# Tuning a helical minibinder against a MarR family regulator

The target is a MarR family DNA-binding transcriptional regulator from Paraoerskovia marina: MTTETTDAVGPHGGRTVDLLRALDEFARTQRDIGNRMAADLGLQRSTLTVLRILEREGSLPLGDLAAALRVDLSVASRHVNALVERGYVDREVCATDRRVRLLTLTGTGHATVRRISEVGAEIVAATFTSWTDTEIDDAVAVVTRVTEALQNA

The starting design was a 93-residue minibinder: HEEEDEKDDKSFIRFFLKVQAALDRAMDKVELYKEALPDDPEEREKKIKEVIKKFIKIIKEAMKAARNFSPENRDLVEEMLKDRKKELEFLVQ

Predicted starting complex, target first:
Amino acid sequence: MTTETTDAVGPHGGRTVDLLRALDEFARTQRDIGNRMAADLGLQRSTLTVLRILEREGSLPLGDLAAALRVDLSVASRHVNALVERGYVDREVCATDRRVRLLTLTGTGHATVRRISEVGAEIVAATFTSWTDTEIDDAVAVVTRVTEALQNA
Amino acid sequence: HEEEDEKDDKSFIRFFLKVQAALDRAMDKVELYKEALPDDPEEREKKIKEVIKKFIKIIKEAMKAARNFSPENRDLVEEMLKDRKKELEFLVQ
Repeated sequence: MTTETTDAVGPHGGRTVDLLRALDEFARTQRDIGNRMAADLGLQRSTLTVLRILEREGSLPLGDLAAALRVDLSVASRHVNALVERGYVDREVCATDRRVRLLTLTGTGHATVRRISEVGAEIVAATFTSWTDTEIDDAVAVVTRVTEALQNA
Repeated sequence: HEEEDEKDDKSFIRFFLKVQAALDRAMDKVELYKEALPDDPEEREKKIKEVIKKFIKIIKEAMKAARNFSPENRDLVEEMLKDRKKELEFLVQ
């Protein structure tokens, strides 16, 4: 009787629990990797996030950055002030609307994003050296399917 | 019964991911406040305390809501909450 407790769960049984546990541990591991990458560059993980956003967008108003980070404008502004002081970000007045302040990466900011990508590639290369091409392809397929399913949740 | 089981799984998955995301956002805010407010320690402390209050409230509400799920699902939620609490304690020390 006691050995049949798993029969009380739905058709996927403990597999749903196992999946969520794996996803949770994966998310925590990715945070740790991000922290390690940031530390290698003398940065915080949140700084990597801001620099990647600006690299992708090219230029971005402060308000849009605050929204992307899900923080209020004052916190975003002070974070940007630190990045400007450290030479990663420039503030520019929008030519067509002086009330808008645009954030862009400096040359140093761009170089830093490139170095972040290089460190990431080095971690992947070292981590998966013993994996076959087939194992890599299978991992990509599974992670892609899971990501798509969760994005539609 | 299969339709009900699928609906329950879907409800639990959504709940779990929502709580996880809310706690992770709170921890991200603590990190940002530590970085963004170096020259105003009083404002930084105030902002971090507000986030800690919200974090604790999320945990309490999640524990309460978890009672509505199976013991196995409830144990998974409790494990995730415990891990996130430990991470926050590390962040704020």

The site on the target ran from a hydrophobic patch around V17 and L20, along a charged stretch carrying D24, R28 and R31, to a second patch around L69, V71 and V75 bordered by arginines. The binder lay across it mainly with helices 1 and 3. All structures here were computed, and every verdict on binding comes from a prediction rather than a measurement.

## Along helix 1 and the loop before helix 3

The first variant changed E to Q at position 31, in helix 1. This form was predicted to grip the target more tightly and became the working design. E31 had made a salt bridge with the target's R45, whereas Q31 packed against it. The binder's D28 also lost its bridge to R45, while its L32 and Y33 gained packing on the target's L69 and V71, respectively. Giving up charge pairs may have let the helix settle onto the hydrophobic patch.

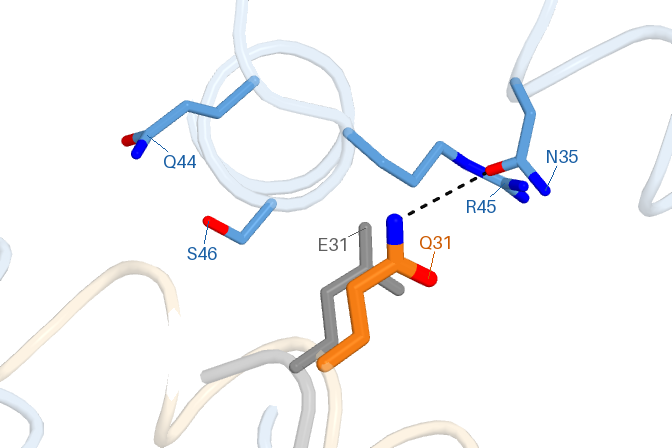
E to Q at position 31 near the target's N35, Q44, R45 and S46, with the old side chain gray, the new one orange and target residues blue, as in all close-ups. Dashes in these pictures mark polar contacts in a single prediction; the discussion ignores those that don't recur across predictions.

The next variant combined F to N at position 12, L to R at 17, D to F at 24 and L to E at 37. It was modelled to associate less readily than the working design and was dropped. N12 lost the packing of F12 on the target's L20, and R17 lay against the target's L150. F24 exchanged a salt bridge with the target's R31 for packing on A27 and R31, and E37 replaced packing on the target's R78 with a backbone hydrogen bond. No single mutation could be blamed.

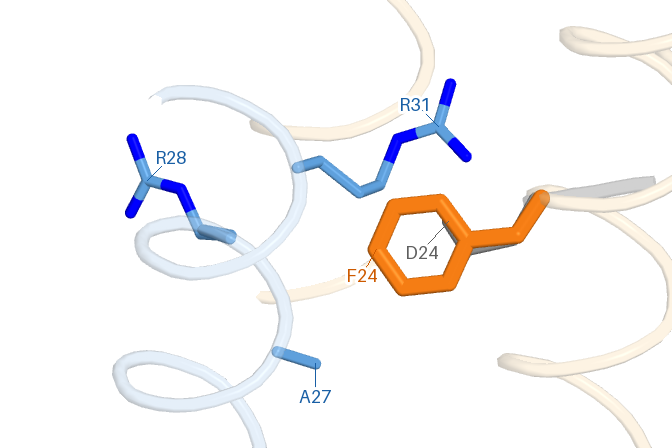
D to F at position 24, with the target's A27, R28 and R31.

Changing M to Y at position 27 and S to H at 70 gave what was probably a better binder, according to the prediction, and both were kept. M27 had only grazed the target's R31, but Y27 packed on it. In the loop before helix 3, S70 had held no lasting contact, while H70 rested on the target's A8 and hydrogen-bonded to its backbone. Either ring could have supplied the gain.

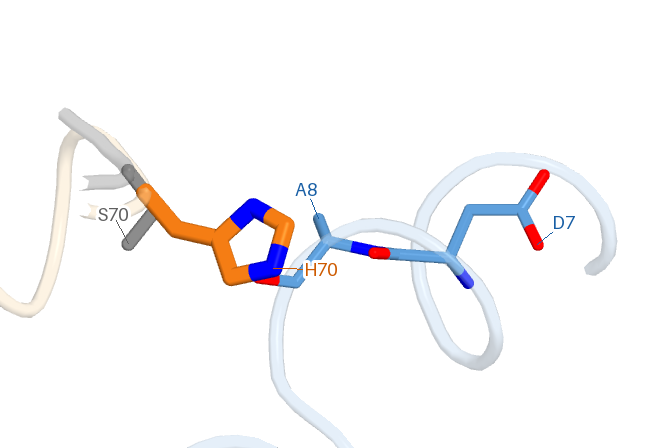
S to H at position 70, beside the target's D7 and A8.

With H to W at position 70 and M to F at 80, the computed grip was far looser, and the working design stood. W70 kept neither of the histidine's contacts with the target's A8. In helix 3, F80 packed on the target's D24 just as M80 had. The lost loop contact is one possible cause, though the extra bulk at 80 may also have mattered.

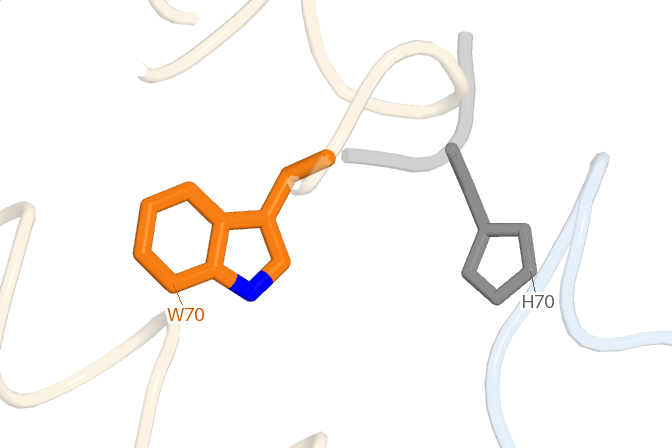
H to W at position 70, with the old binder laid onto the new pose and no target residue close enough to draw.

## Facing the target's L20 and D24

A variant with F to V at position 16 and L to V at 17 was predicted to associate far less readily and was set aside. F16 had spanned the target's L20 and D24, but V16 reached only L20. V17 lost the faint touch of L17 on the target's L150. Valine is short and a poor helix former, so both reach and helix stability may have suffered.

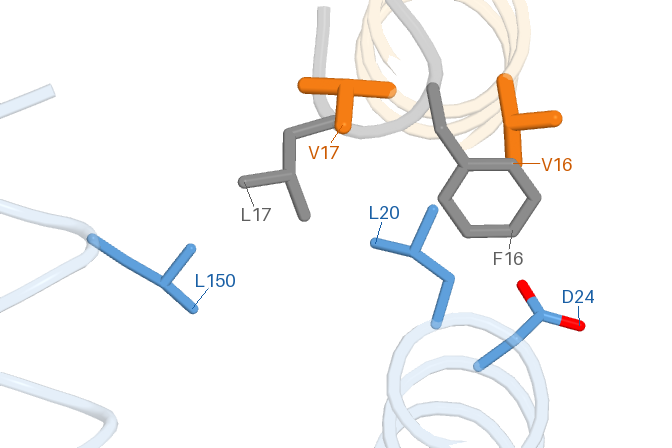
F to V at position 16 and L to V at 17, with the target's L20, D24 and L150.

Pairing F to W at position 16 with R to M at 84 made a much worse binder in the model, so neither was kept. W16 still packed on the target's L20, but touched L23 in place of D24. In helix 3, R84 had formed a salt bridge with the target's D24 and packed on R28, despite the like charges of R28 and R31 nearby. M84 merely brushed the target's R31.

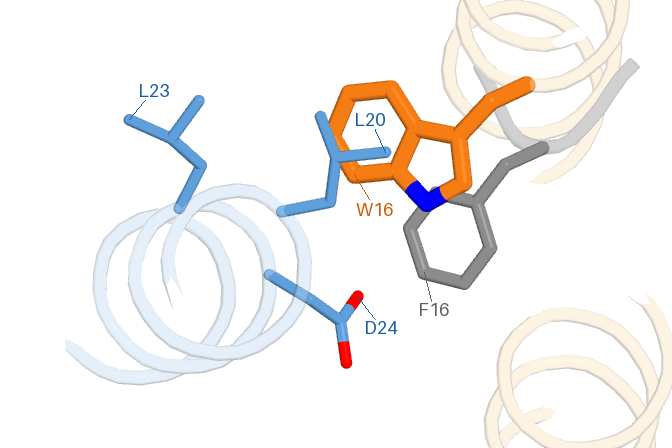
F to W at position 16, with the target's L20, L23 and D24.

## The charged contacts of helices 2 and 3

The form with only R to D at position 84 was expected to hold the target far less tightly and was discarded. D84 made a salt bridge with the target's R28, but the bridge to the target's D24 was gone. Farther off, the binder's Q31 and E35 lost hydrogen bonds. The binder's D83 already sat close to the target's D24, so replacing the arginine with another acid plausibly left too much negative charge there.

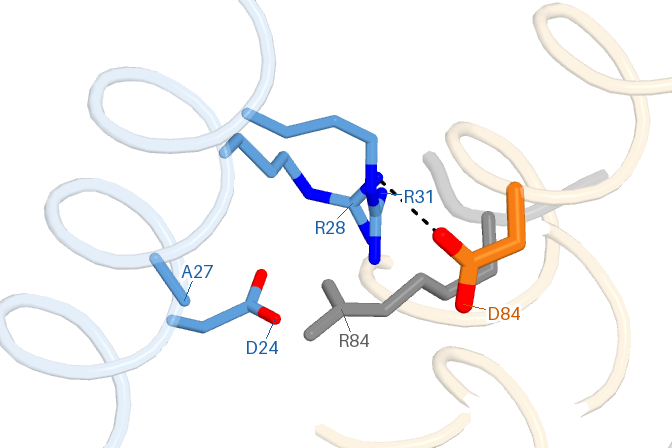
R to D at position 84, among the target's D24, A27, R28 and R31.

Changing K to Y at position 47, in helix 2, led to a far weaker predicted association and was not carried forward. K47 had paired with the target's D72 and packed on V75. Y47 instead packed on and hydrogen-bonded to the target's R78, and the binder's Y33 came off the target's V71. The lysine's salt bridge probably helped to seat this end of the binder.

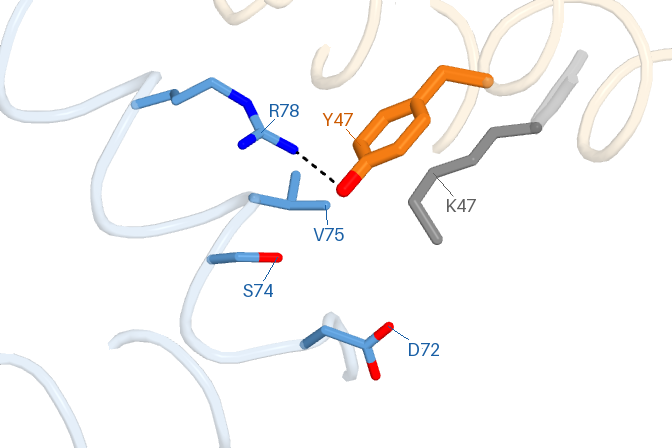
K to Y at position 47, with the target's D72, S74, V75 and R78.

Next came F to V at position 12 with R to Q at 84, computed to be a far worse binder and also dropped. The mutations replaced the ring on the target's L20 and the charge paired with the target's D24. The complex could not be modelled reliably, so the new contacts were unknown.

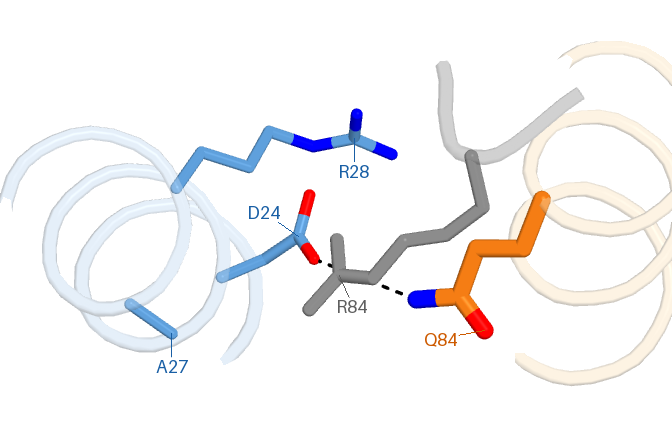
R to Q at position 84 in an uncertain pose, near the target's D24, A27 and R28.

The form with F to A at position 12 and E to Q at 87 had a much weaker predicted grip, leaving the working design unchanged. A12 no longer reached the target's L20. E87 had made salt bridges with the target's R28 and R31, whereas neutral Q87 only skimmed R28. Either loss could have been costly.

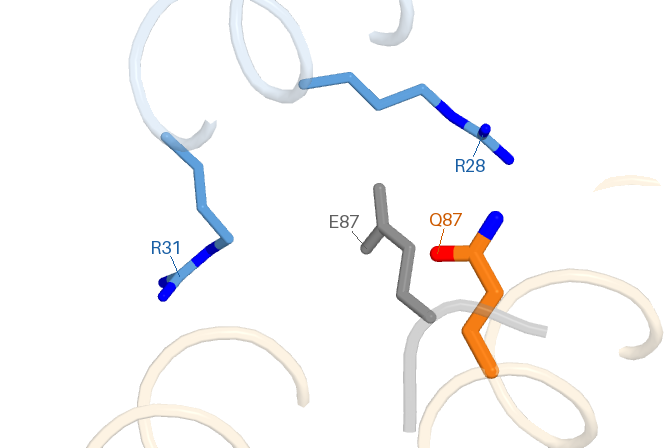
E to Q at position 87, with the target's R28 and R31.

## Across the breadth of the site

Another variant combined Y to W at position 27, L to D at 32, E to Y at 72 and R to Y at 84. It was predicted to associate far less readily and was abandoned. Before the change, Y27 packed on the target's R31, L32 on L69 and V71, and R84 paired with D24, while E72 lay at the fringe. No trustworthy pose emerged. An acid facing the hydrophobic patch seems a poor match, but its effect was not isolated.

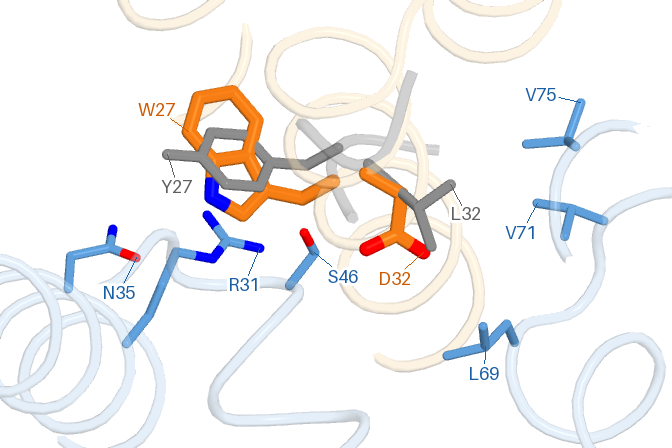
L to D at position 32 and Y to W at 27, laid onto the earlier design's pose, with the target's R31, N35, S46, L69, V71 and V75.

Changing D to F at position 24 and N to Y at 73 gave a better predicted binder, which became the working design. F24 gave up the salt bridge with the target's R31 and spread over A27, R28 and R31, where arginine side chains offer a surface for a ring. N73 had hardly met the target's V17, but Y73 packed on V9, T16 and V17. F24 had also appeared in the second variant, which suggests that the accompanying mutations decided these opposite outcomes.

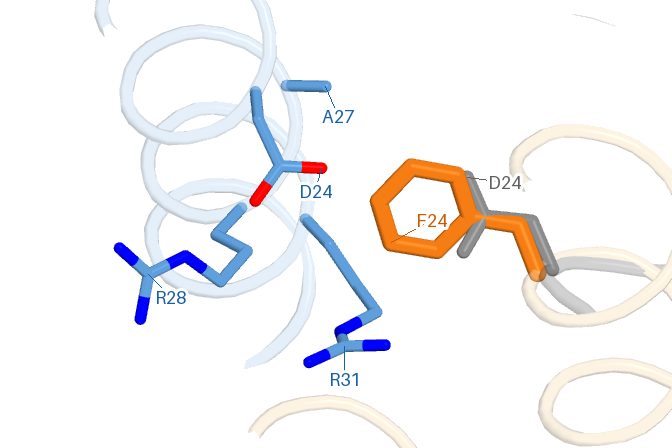
D to F at binder position 24, with the target's D24, A27, R28 and R31.

The form with D to E at position 9, K to Q at 29, D to K at 83 and R to S at 84 was modelled to grip more tightly, and all four were kept. The longer E9 turned glancing contacts into packing on the target's P11 and T16, with a hydrogen bond to T16. Q29 hydrogen-bonded to the backbone of the target's R70, which K29 had only brushed.

In helix 3, K83 traded a salt bridge with the target's R28 for one with E25, and S84 hydrogen-bonded to R28. Every earlier variant that replaced R84 had fared far worse, but all had retained D83. Removing that acid from beside the target's D24 may have made the arginine dispensable, although the credit cannot be divided among these mutations.

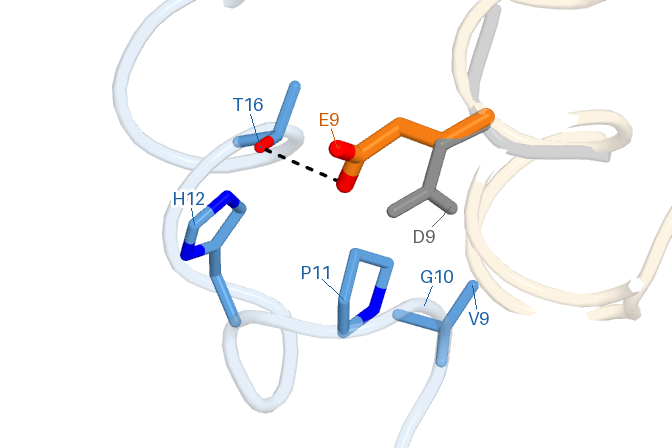
D to E at position 9, with the target's V9, G10, P11, H12 and T16.

## The margins of helix 1

With R to K at position 14, the binder was expected to associate about as readily as the working design, which stayed in place. R14 had scarcely reached the target's A153, and K14 made no persistent contact, so there was little to lose.

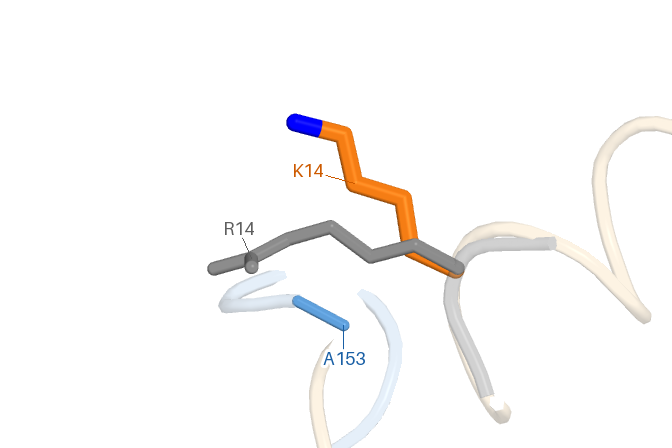
R to K at position 14, near the target's A153.

Changing R to D at position 25 and E to K at 89 was probably neutral by the prediction, and was not adopted. D25 kept the packing on the target's R70 and turned a like-charge encounter into a salt bridge. Position 89 stayed clear of the target. The contacts do not explain why the better charge match brought no gain.

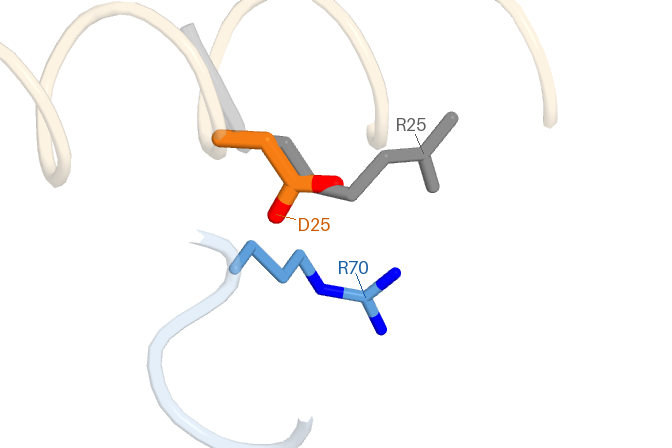
R to D at position 25, beside the target's R70.

## The whole interface

The best design was the thirteenth variant, predicted to bind far better than the start, with a confidently modelled interface: HEEEDEKDEKSFIRFFLKVQAALFRAYDQVQLYKEALPDDPEEREKKIKEVIKKFIKIIKEAMKAARNFHPEYRDLVEEMLKKSKKELEFLVQ

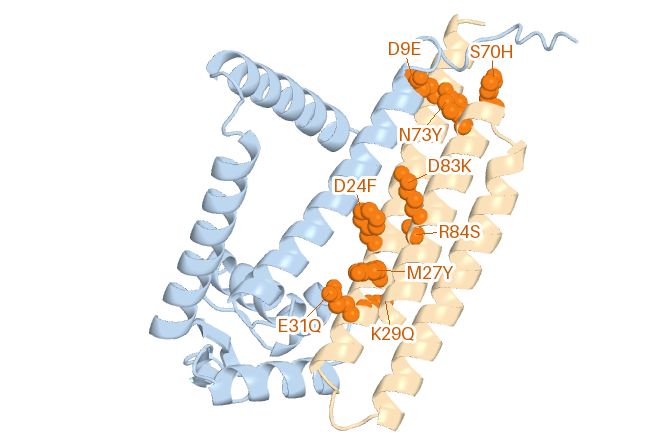
The final complex, with the target pale blue, the binder pale orange and side chains that differ from the start shown as orange spheres.

The predictions favored hydrophobic cover at both ends of the site. The binder's F12 and F16 lay on the target's L20, its Y73 and L76 on V17, and its L32 and Y33 around V71. Between these patches, the favored design placed aromatic rings at 24 and 27 against the target's arginines and had a histidine at loop position 70, though these arrived alongside other mutations.

The clearest single-position lessons were a predicted preference for neutral Q over E at 31, and for K over Y at 47, opposite the target's D72. The best design also kept an acid at 87 for the target's R28 and R31, paired K83 with S84, and made hydrogen bonds through E9 and Q29.

The predictions argued against an acid at 84 next to D83. More tentatively, since other mutations came along, they disfavored shrinking F12, replacing F16 with V or W, charging L32, neutralizing E87 and putting W at 70. An added salt bridge did not by itself promise stronger predicted binding on this target.